Side-chain changes in an antibody against a Cytophagales RNA-binding protein

The starting design is an antibody Fv that sets loops from both chains against a mostly helical face of its target, an RNA-binding protein from Cytophagales. All structures and binding outcomes here are a model's predictions, not measurements.

Target sequence: MKKPSKSENSRRADIVSLKDSIQSLLKAYRLQGKLNEVTVVGSWEKVMGKAVALKTQEVYVSNGKLFVRLSSAPLKHELVMAKTRVMQLINDEVGEAVIKEVVFL

Starting design: VH: EVQLVQSGAEVKKPGSSVKVSCKASGGIFRSYTFSWVRQAPGQGLEWMGGITVVSGMTNYAQKFQGRVTITADESTSTAYMELSSLRSEDTAVYYCARGPRGHQFALSWGQGTLVTVSS VL: NFMLTQPHSVSESPGKTVTISCTRSSGSIEQTYVYWYQQRPGSAPTTVIYRDSERPSGVPDRFSGSIDSSSNSASLTISGLKTEDEADYYCQSSSLRTGIGVFGGGTKLTVL

Predicted structure:
């Protein structure tokens, strides 16, 4: 029974190893992205304050966007006018530019 | 533990500039926002502006826009405020304050620097 | 721009309670934190309340802060007044949109 040549096994192993390495890198970047999103959500009260947090019904991240539902229309109006500052405060707290846009529902 | 030490008192002529320093110890310098607040004799506290060290972003009160420049030097852990075109009504004690990143509030205060503007 | 209005002065006897108001003229008081500062004569200010209602280390628990959304105001409450509490008190808030800070006019507390 003939063993496969060393060059064929080496080339096949190299191709499989490269594919595995690429998939590991992609998984690591995806895990880091998920961690950053959880950190953003967890930072909402610290950044925006207790009064805003008490009137926040929902906060989550999807596709680089921070979605926020508020129970107070006057407060929502104020925060809508300040979207850019809200985004900056959250990203500064996380230490990375995780959020590209803030959407008030 | 946290100390903000400001430069000494200054006497200035109208039309000149003053630059006040604020050396910070304790904590990680780049993780804070440094604010400058002044108090004229017998008057209340007046916010002038601030700098968020990590981003270099500055915010200035409209009253001082164009006359005030706030900077930070990470290598010396020192914040600076420069006020130009001085007038007699700029006579005040100038405070630096350190607070949370991105916000213009104070958790710690410097001792104050008296700037007297007189001819 | 907005203003924070405080009473010019308040007074009360030792052992009693005083409340200092801080009313915001426009925009919601809730949009950013409110901080409170104490300044004794001849001294730099010190922070007695941060993030609406929290006390820095070393500040007695007889100091408390609160927000009232309906009146668009913040309050500093000092219970069990001591003569050492005699000072000027300032509130500070901010504009979320512009990032500016604004101080109230200050309140002189006299303990008689």

Residues are numbered sequentially along each chain, not by an antibody scheme. The heavy chain's CDR-H2 and CDR-H3 loops meet the target helix carrying Arg85, Gln88, Leu89, Asp92 and Glu93. The light chain's CDR-L1 reaches the target between Glu45 and Lys55 and at Glu78, while CDR-L3 rests around target Leu79, Met81 and Ala82. Each design is compared with its parent, the best design up to that point.

What happens with light-chain G99W, where the CDR-L3 glycine only grazes target Arg85? The design is less likely to bind, by the model, and the parent stays. No reliable placement emerges for this antibody, so contacts cannot explain the result. The loop may need glycine's small size or flexibility.

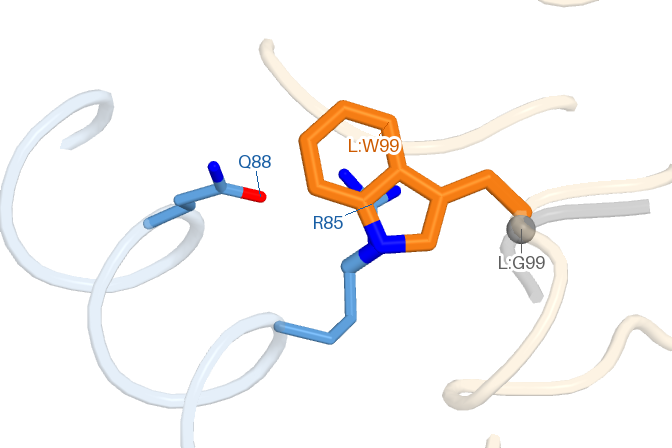
Light-chain G99W near target Arg85 and Gln88, with the old side chain gray, the new one orange and target residues blue. The close-ups each come from a single predicted structure, whose polar contacts are dashed; a bond that most other predictions lack is treated as absent in the text.

How does heavy-chain M57R fare, replacing a CDR-H2 methionine that lies against target Gln88? The predicted effect is positive, and the change is carried forward. Arginine keeps that contact and forms a salt bridge with target Asp92, which heavy-chain Thr52 and Ser55 now also reach. A polar side chain probably suits this polar patch better than methionine does.

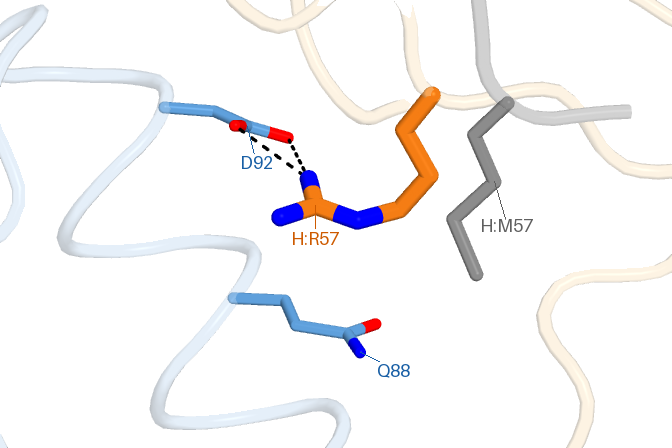
Heavy-chain M57R with target Gln88 and Asp92.

In CDR-H3, heavy-chain Arg101 lies against target Asp92 and Glu93, hydrogen-bonds to their backbone and pairs with the charge of Glu93. What does R101Y do? By the model, binding becomes far less likely, and the change is dropped. The complex cannot be modelled with confidence, plausibly because tyrosine lacks arginine's positive charge and spread of hydrogen-bond donors.

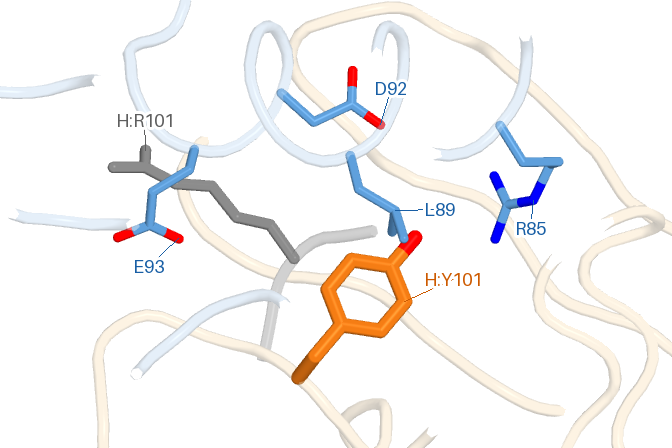
Heavy-chain R101Y laid onto the parent's pose, with target Arg85, Leu89, Asp92 and Glu93.

What about heavy-chain H103V, where the CDR-H3 histidine touches target Leu89 and hydrogen-bonds to the backbone of target Val47? The predicted effect is negative, so histidine stays. Valine finds no lasting contact, and both the heavy-chain Arg101 salt bridge and the bond from heavy-chain Gly102 to target Arg85 disappear. Valine seems too short here, and its side chain cannot hydrogen-bond.

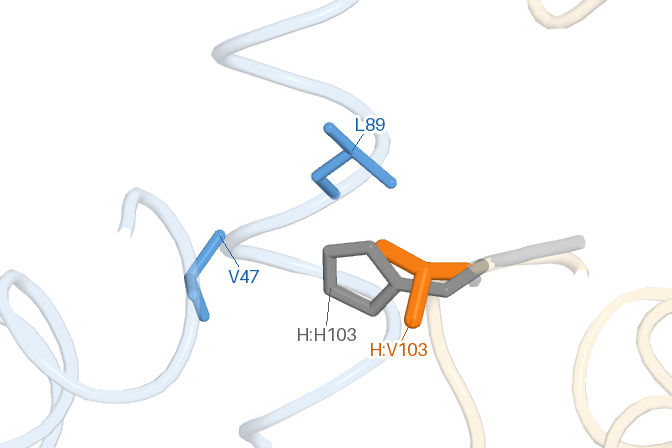
Heavy-chain H103V with target Val47 and Leu89.

Heavy-chain Thr52, in CDR-H2, sits against target Asp92. How does T52Y compare? The model makes this design less likely to bind, and it is set aside. Tyrosine touches target Leu89 as well as Asp92, but heavy-chain Arg101 and Gly102 lose polar interactions with that helix. The ring may gain its place at the expense of CDR-H3.

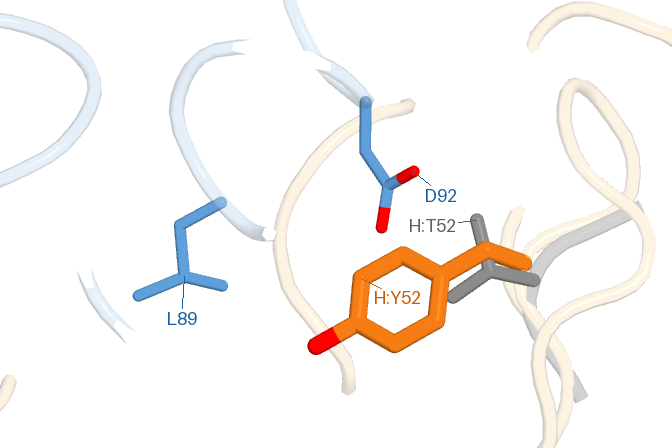
Heavy-chain T52Y with target Leu89 and Asp92.

What follows from heavy-chain V54F, at a CDR-H2 valine that just brushes target Asp92 and Gly95? The predicted effect is about neutral, and the parent stays. Phenylalanine settles against Gly95, while heavy-chain Thr52 and Ser55 let go of Asp92 and heavy-chain Arg101 loses its salt bridge. The gain and losses may roughly cancel.

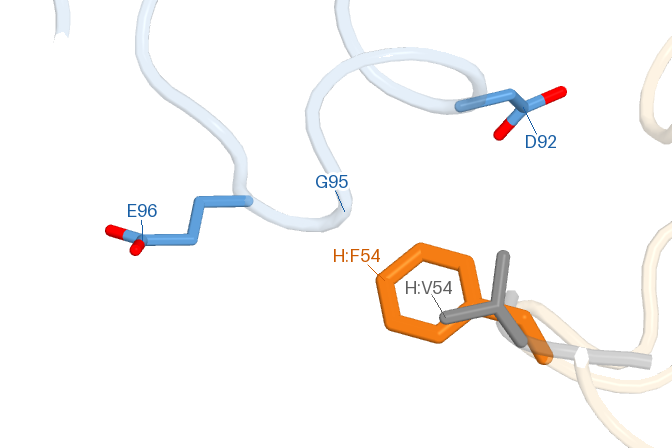
Heavy-chain V54F with target Asp92, Gly95 and Glu96.

Light-chain Gln31, in CDR-L1, hydrogen-bonds to target Glu78. What does Q31Y do? The design is more likely to bind, by the model, and becomes the parent. Tyrosine nestles among target Ala51, Val52, Leu75 and Glu78 and hydrogen-bonds to target Lys55. Its ring probably covers this largely nonpolar patch better than glutamine could, outweighing contacts lost by light-chain Ser28 and Leu96.

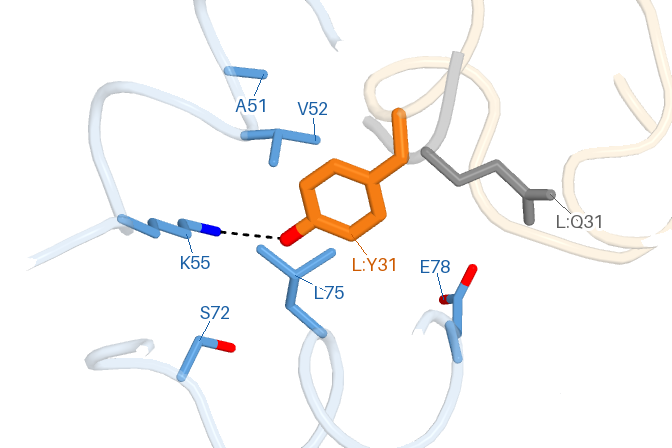
Light-chain Q31Y with target Ala51, Val52, Lys55, Ser72, Leu75 and Glu78.

How does heavy-chain G102S fare, at a CDR-H3 glycine whose backbone hydrogen-bonds to target Arg85? The predicted effect is positive, and the change is kept. Serine touches target Leu89 and Asp92 and hydrogen-bonds to Glu93, while heavy-chain His103 gains a bond to the backbone of target Val47. A small polar side chain appears to fill space that glycine leaves empty.

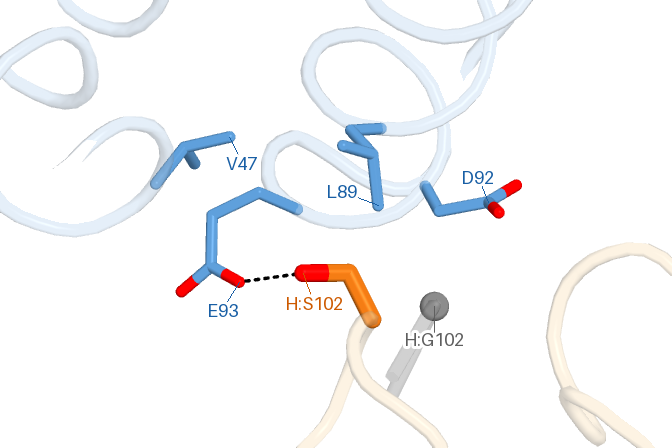
Heavy-chain G102S with target Val47, Leu89, Asp92 and Glu93.

With heavy-chain Thr52 still against target Asp92, what comes of T52H? Binding is less likely, by the model, so threonine remains. Histidine keeps the contact and adds a hydrogen bond to Asp92, so the contacts do not explain the decline. Taken with the tyrosine result, it suggests that rings fit this position poorly.

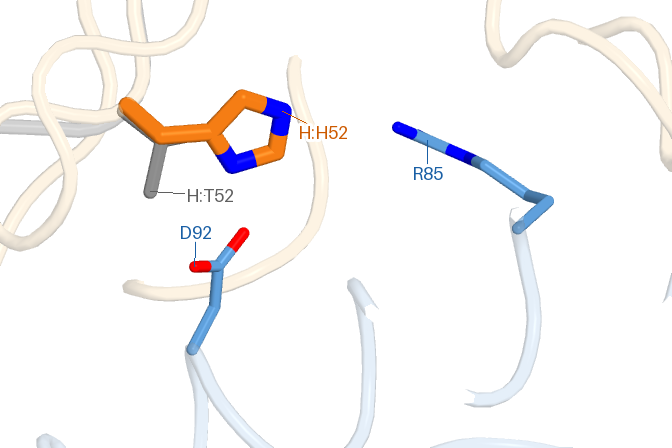
Heavy-chain T52H with target Arg85 and Asp92.

In this parent, heavy-chain Arg101 bonds to the backbone of target Asp92 and Glu93 and leans on Glu93. What about R101L? The predicted effect is strongly negative, and arginine stays. Leucine still touches Glu93, but the backbone bonds vanish, and heavy-chain Val54 and Ser102 lose packing too. Those bonds probably help hold the heavy-chain loops against the end of the helix.

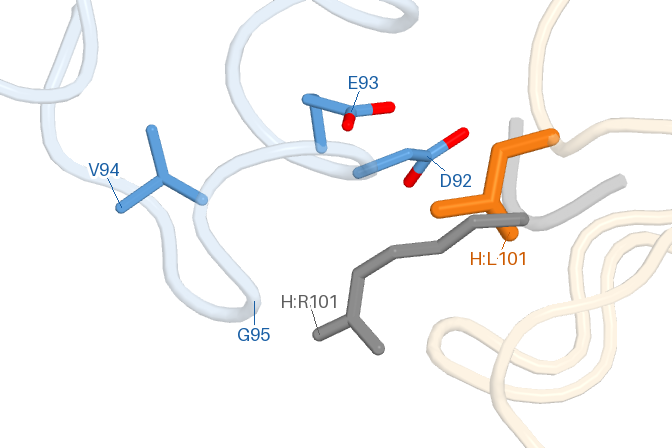
Heavy-chain R101L with target Asp92, Glu93, Val94 and Gly95.

Light-chain Leu96, in CDR-L3, rests on target Glu78, Leu79 and Ala82. How does L96R fare? By the model, the design is far less likely to bind, and it is dropped. There is no dependable bound structure to inspect. A likely cause is the cost of burying a charge in a mostly nonpolar site, even with Glu78 nearby.

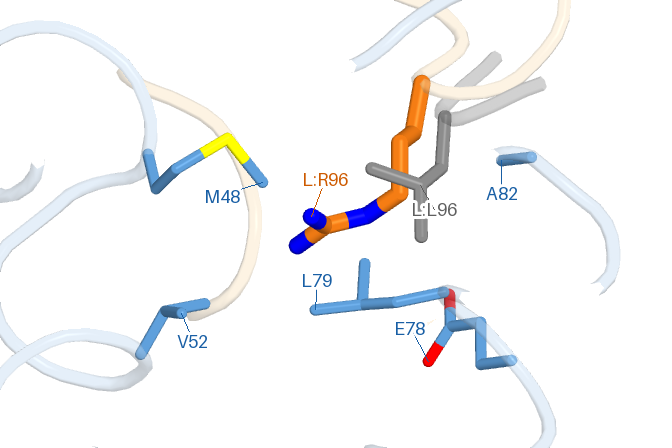
Light-chain L96R with target Met48, Val52, Glu78, Leu79 and Ala82.

And what of light-chain L96M, replacing the same leucine on the same patch? Predicted binding is essentially unchanged, and leucine is retained. Methionine also touches target Glu78, Leu79 and Ala82, which suggests that a nonpolar side chain of about this size is what matters.

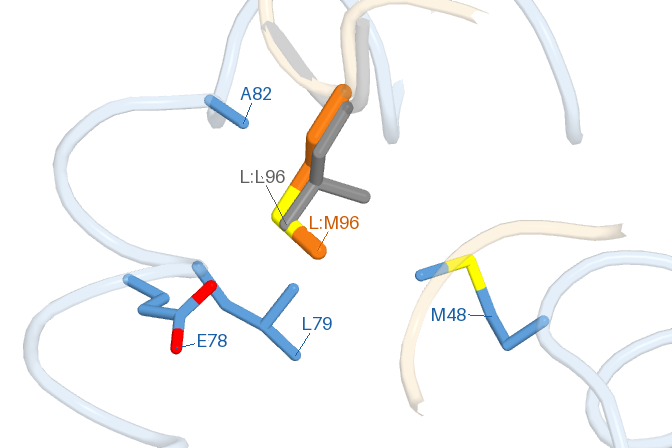
Light-chain L96M with target Met48, Glu78, Leu79 and Ala82.

Heavy-chain Arg57 touches target Gln88 and forms a salt bridge with target Asp92. What does R57T do? The design is about as likely to bind, by the model, and the parent stays. Threonine gives up the salt bridge but hydrogen-bonds to Gln88. In this parent, then, polarity seems sufficient without a charge.

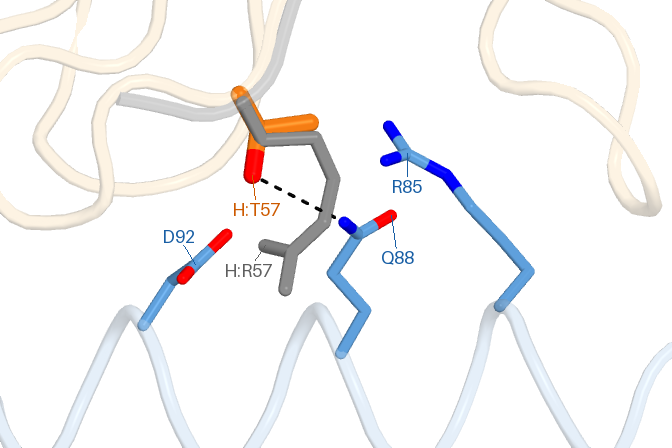
Heavy-chain R57T with target Arg85, Gln88 and Asp92.

What happens when heavy-chain R101H replaces the arginine bonded to the backbone of target Asp92 and Glu93? The predicted effect is negative, and the change is not kept. Histidine touches Glu93 without making those bonds, and heavy-chain Ser102 and His103 lose hydrogen bonds of their own. Though polar, histidine is shorter and usually uncharged, which probably makes it a poor substitute.

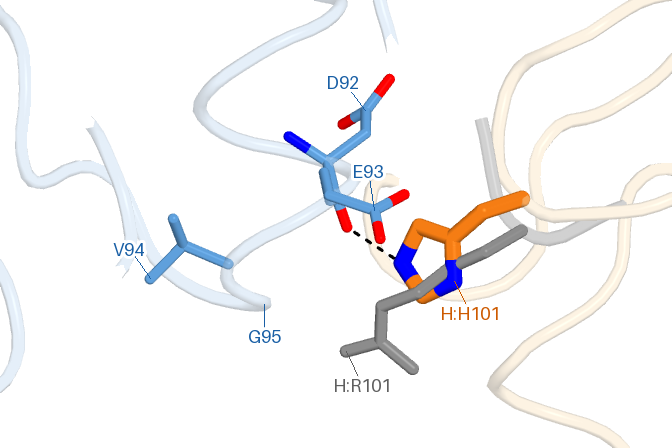
Heavy-chain R101H with target Asp92, Glu93, Val94 and Gly95.

How does light-chain G99W fare in the current parent, where the glycine still only skims target Arg85? The model again finds binding less likely, so glycine stays. This time tryptophan lies against Arg85, but light-chain Leu96 loses touch with target Glu78. The added bulk may disturb the seating of CDR-L3.

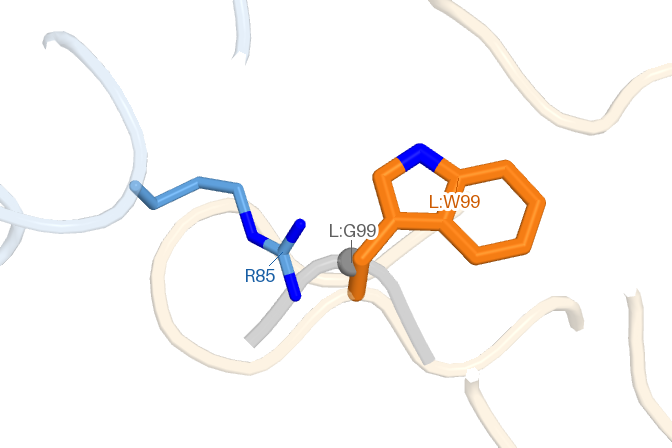
Light-chain G99W with target Arg85.

The best design overall combines heavy-chain M57R and G102S with light-chain Q31Y. By the model, it is far more likely to bind than the starting design, and its interface is predicted with confidence.

Final design: VH: EVQLVQSGAEVKKPGSSVKVSCKASGGIFRSYTFSWVRQAPGQGLEWMGGITVVSGRTNYAQKFQGRVTITADESTSTAYMELSSLRSEDTAVYYCARGPRSHQFALSWGQGTLVTVSS VL: NFMLTQPHSVSESPGKTVTISCTRSSGSIEYTYVYWYQQRPGSAPTTVIYRDSERPSGVPDRFSGSIDSSSNSASLTISGLKTEDEADYYCQSSSLRTGIGVFGGGTKLTVL

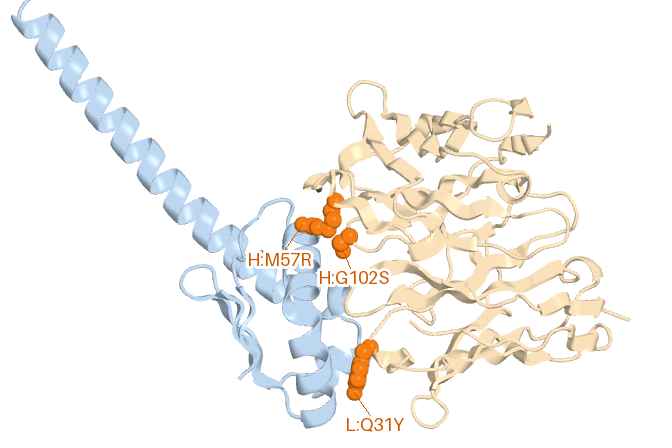
The whole final complex, with the target pale blue, the antibody pale orange and the side chains that differ from the start as orange spheres.

The predictions favor a binder that brings polar groups to target Asp92 and Glu93. Heavy-chain position 101 does best with arginine reaching their backbone, supported by a small serine at 102 and a hydrogen-bonding histidine at 103. Heavy-chain position 52 favors compact threonine, while 57 accepts either arginine or threonine beside target Gln88.

On the light chain, the predictions favor covering nonpolar surface: tyrosine at 31 over target Ala51, Val52 and Leu75, and leucine or methionine at 96 against target Leu79 and Ala82. They disfavor replacing heavy-chain Arg101, shortening heavy-chain His103 to valine, and placing a ring at heavy-chain 52, arginine at light-chain 96 or tryptophan at light-chain 99. Extra bulk tends to bring no predicted benefit when its new contacts come at the cost of the neighbouring polar anchors.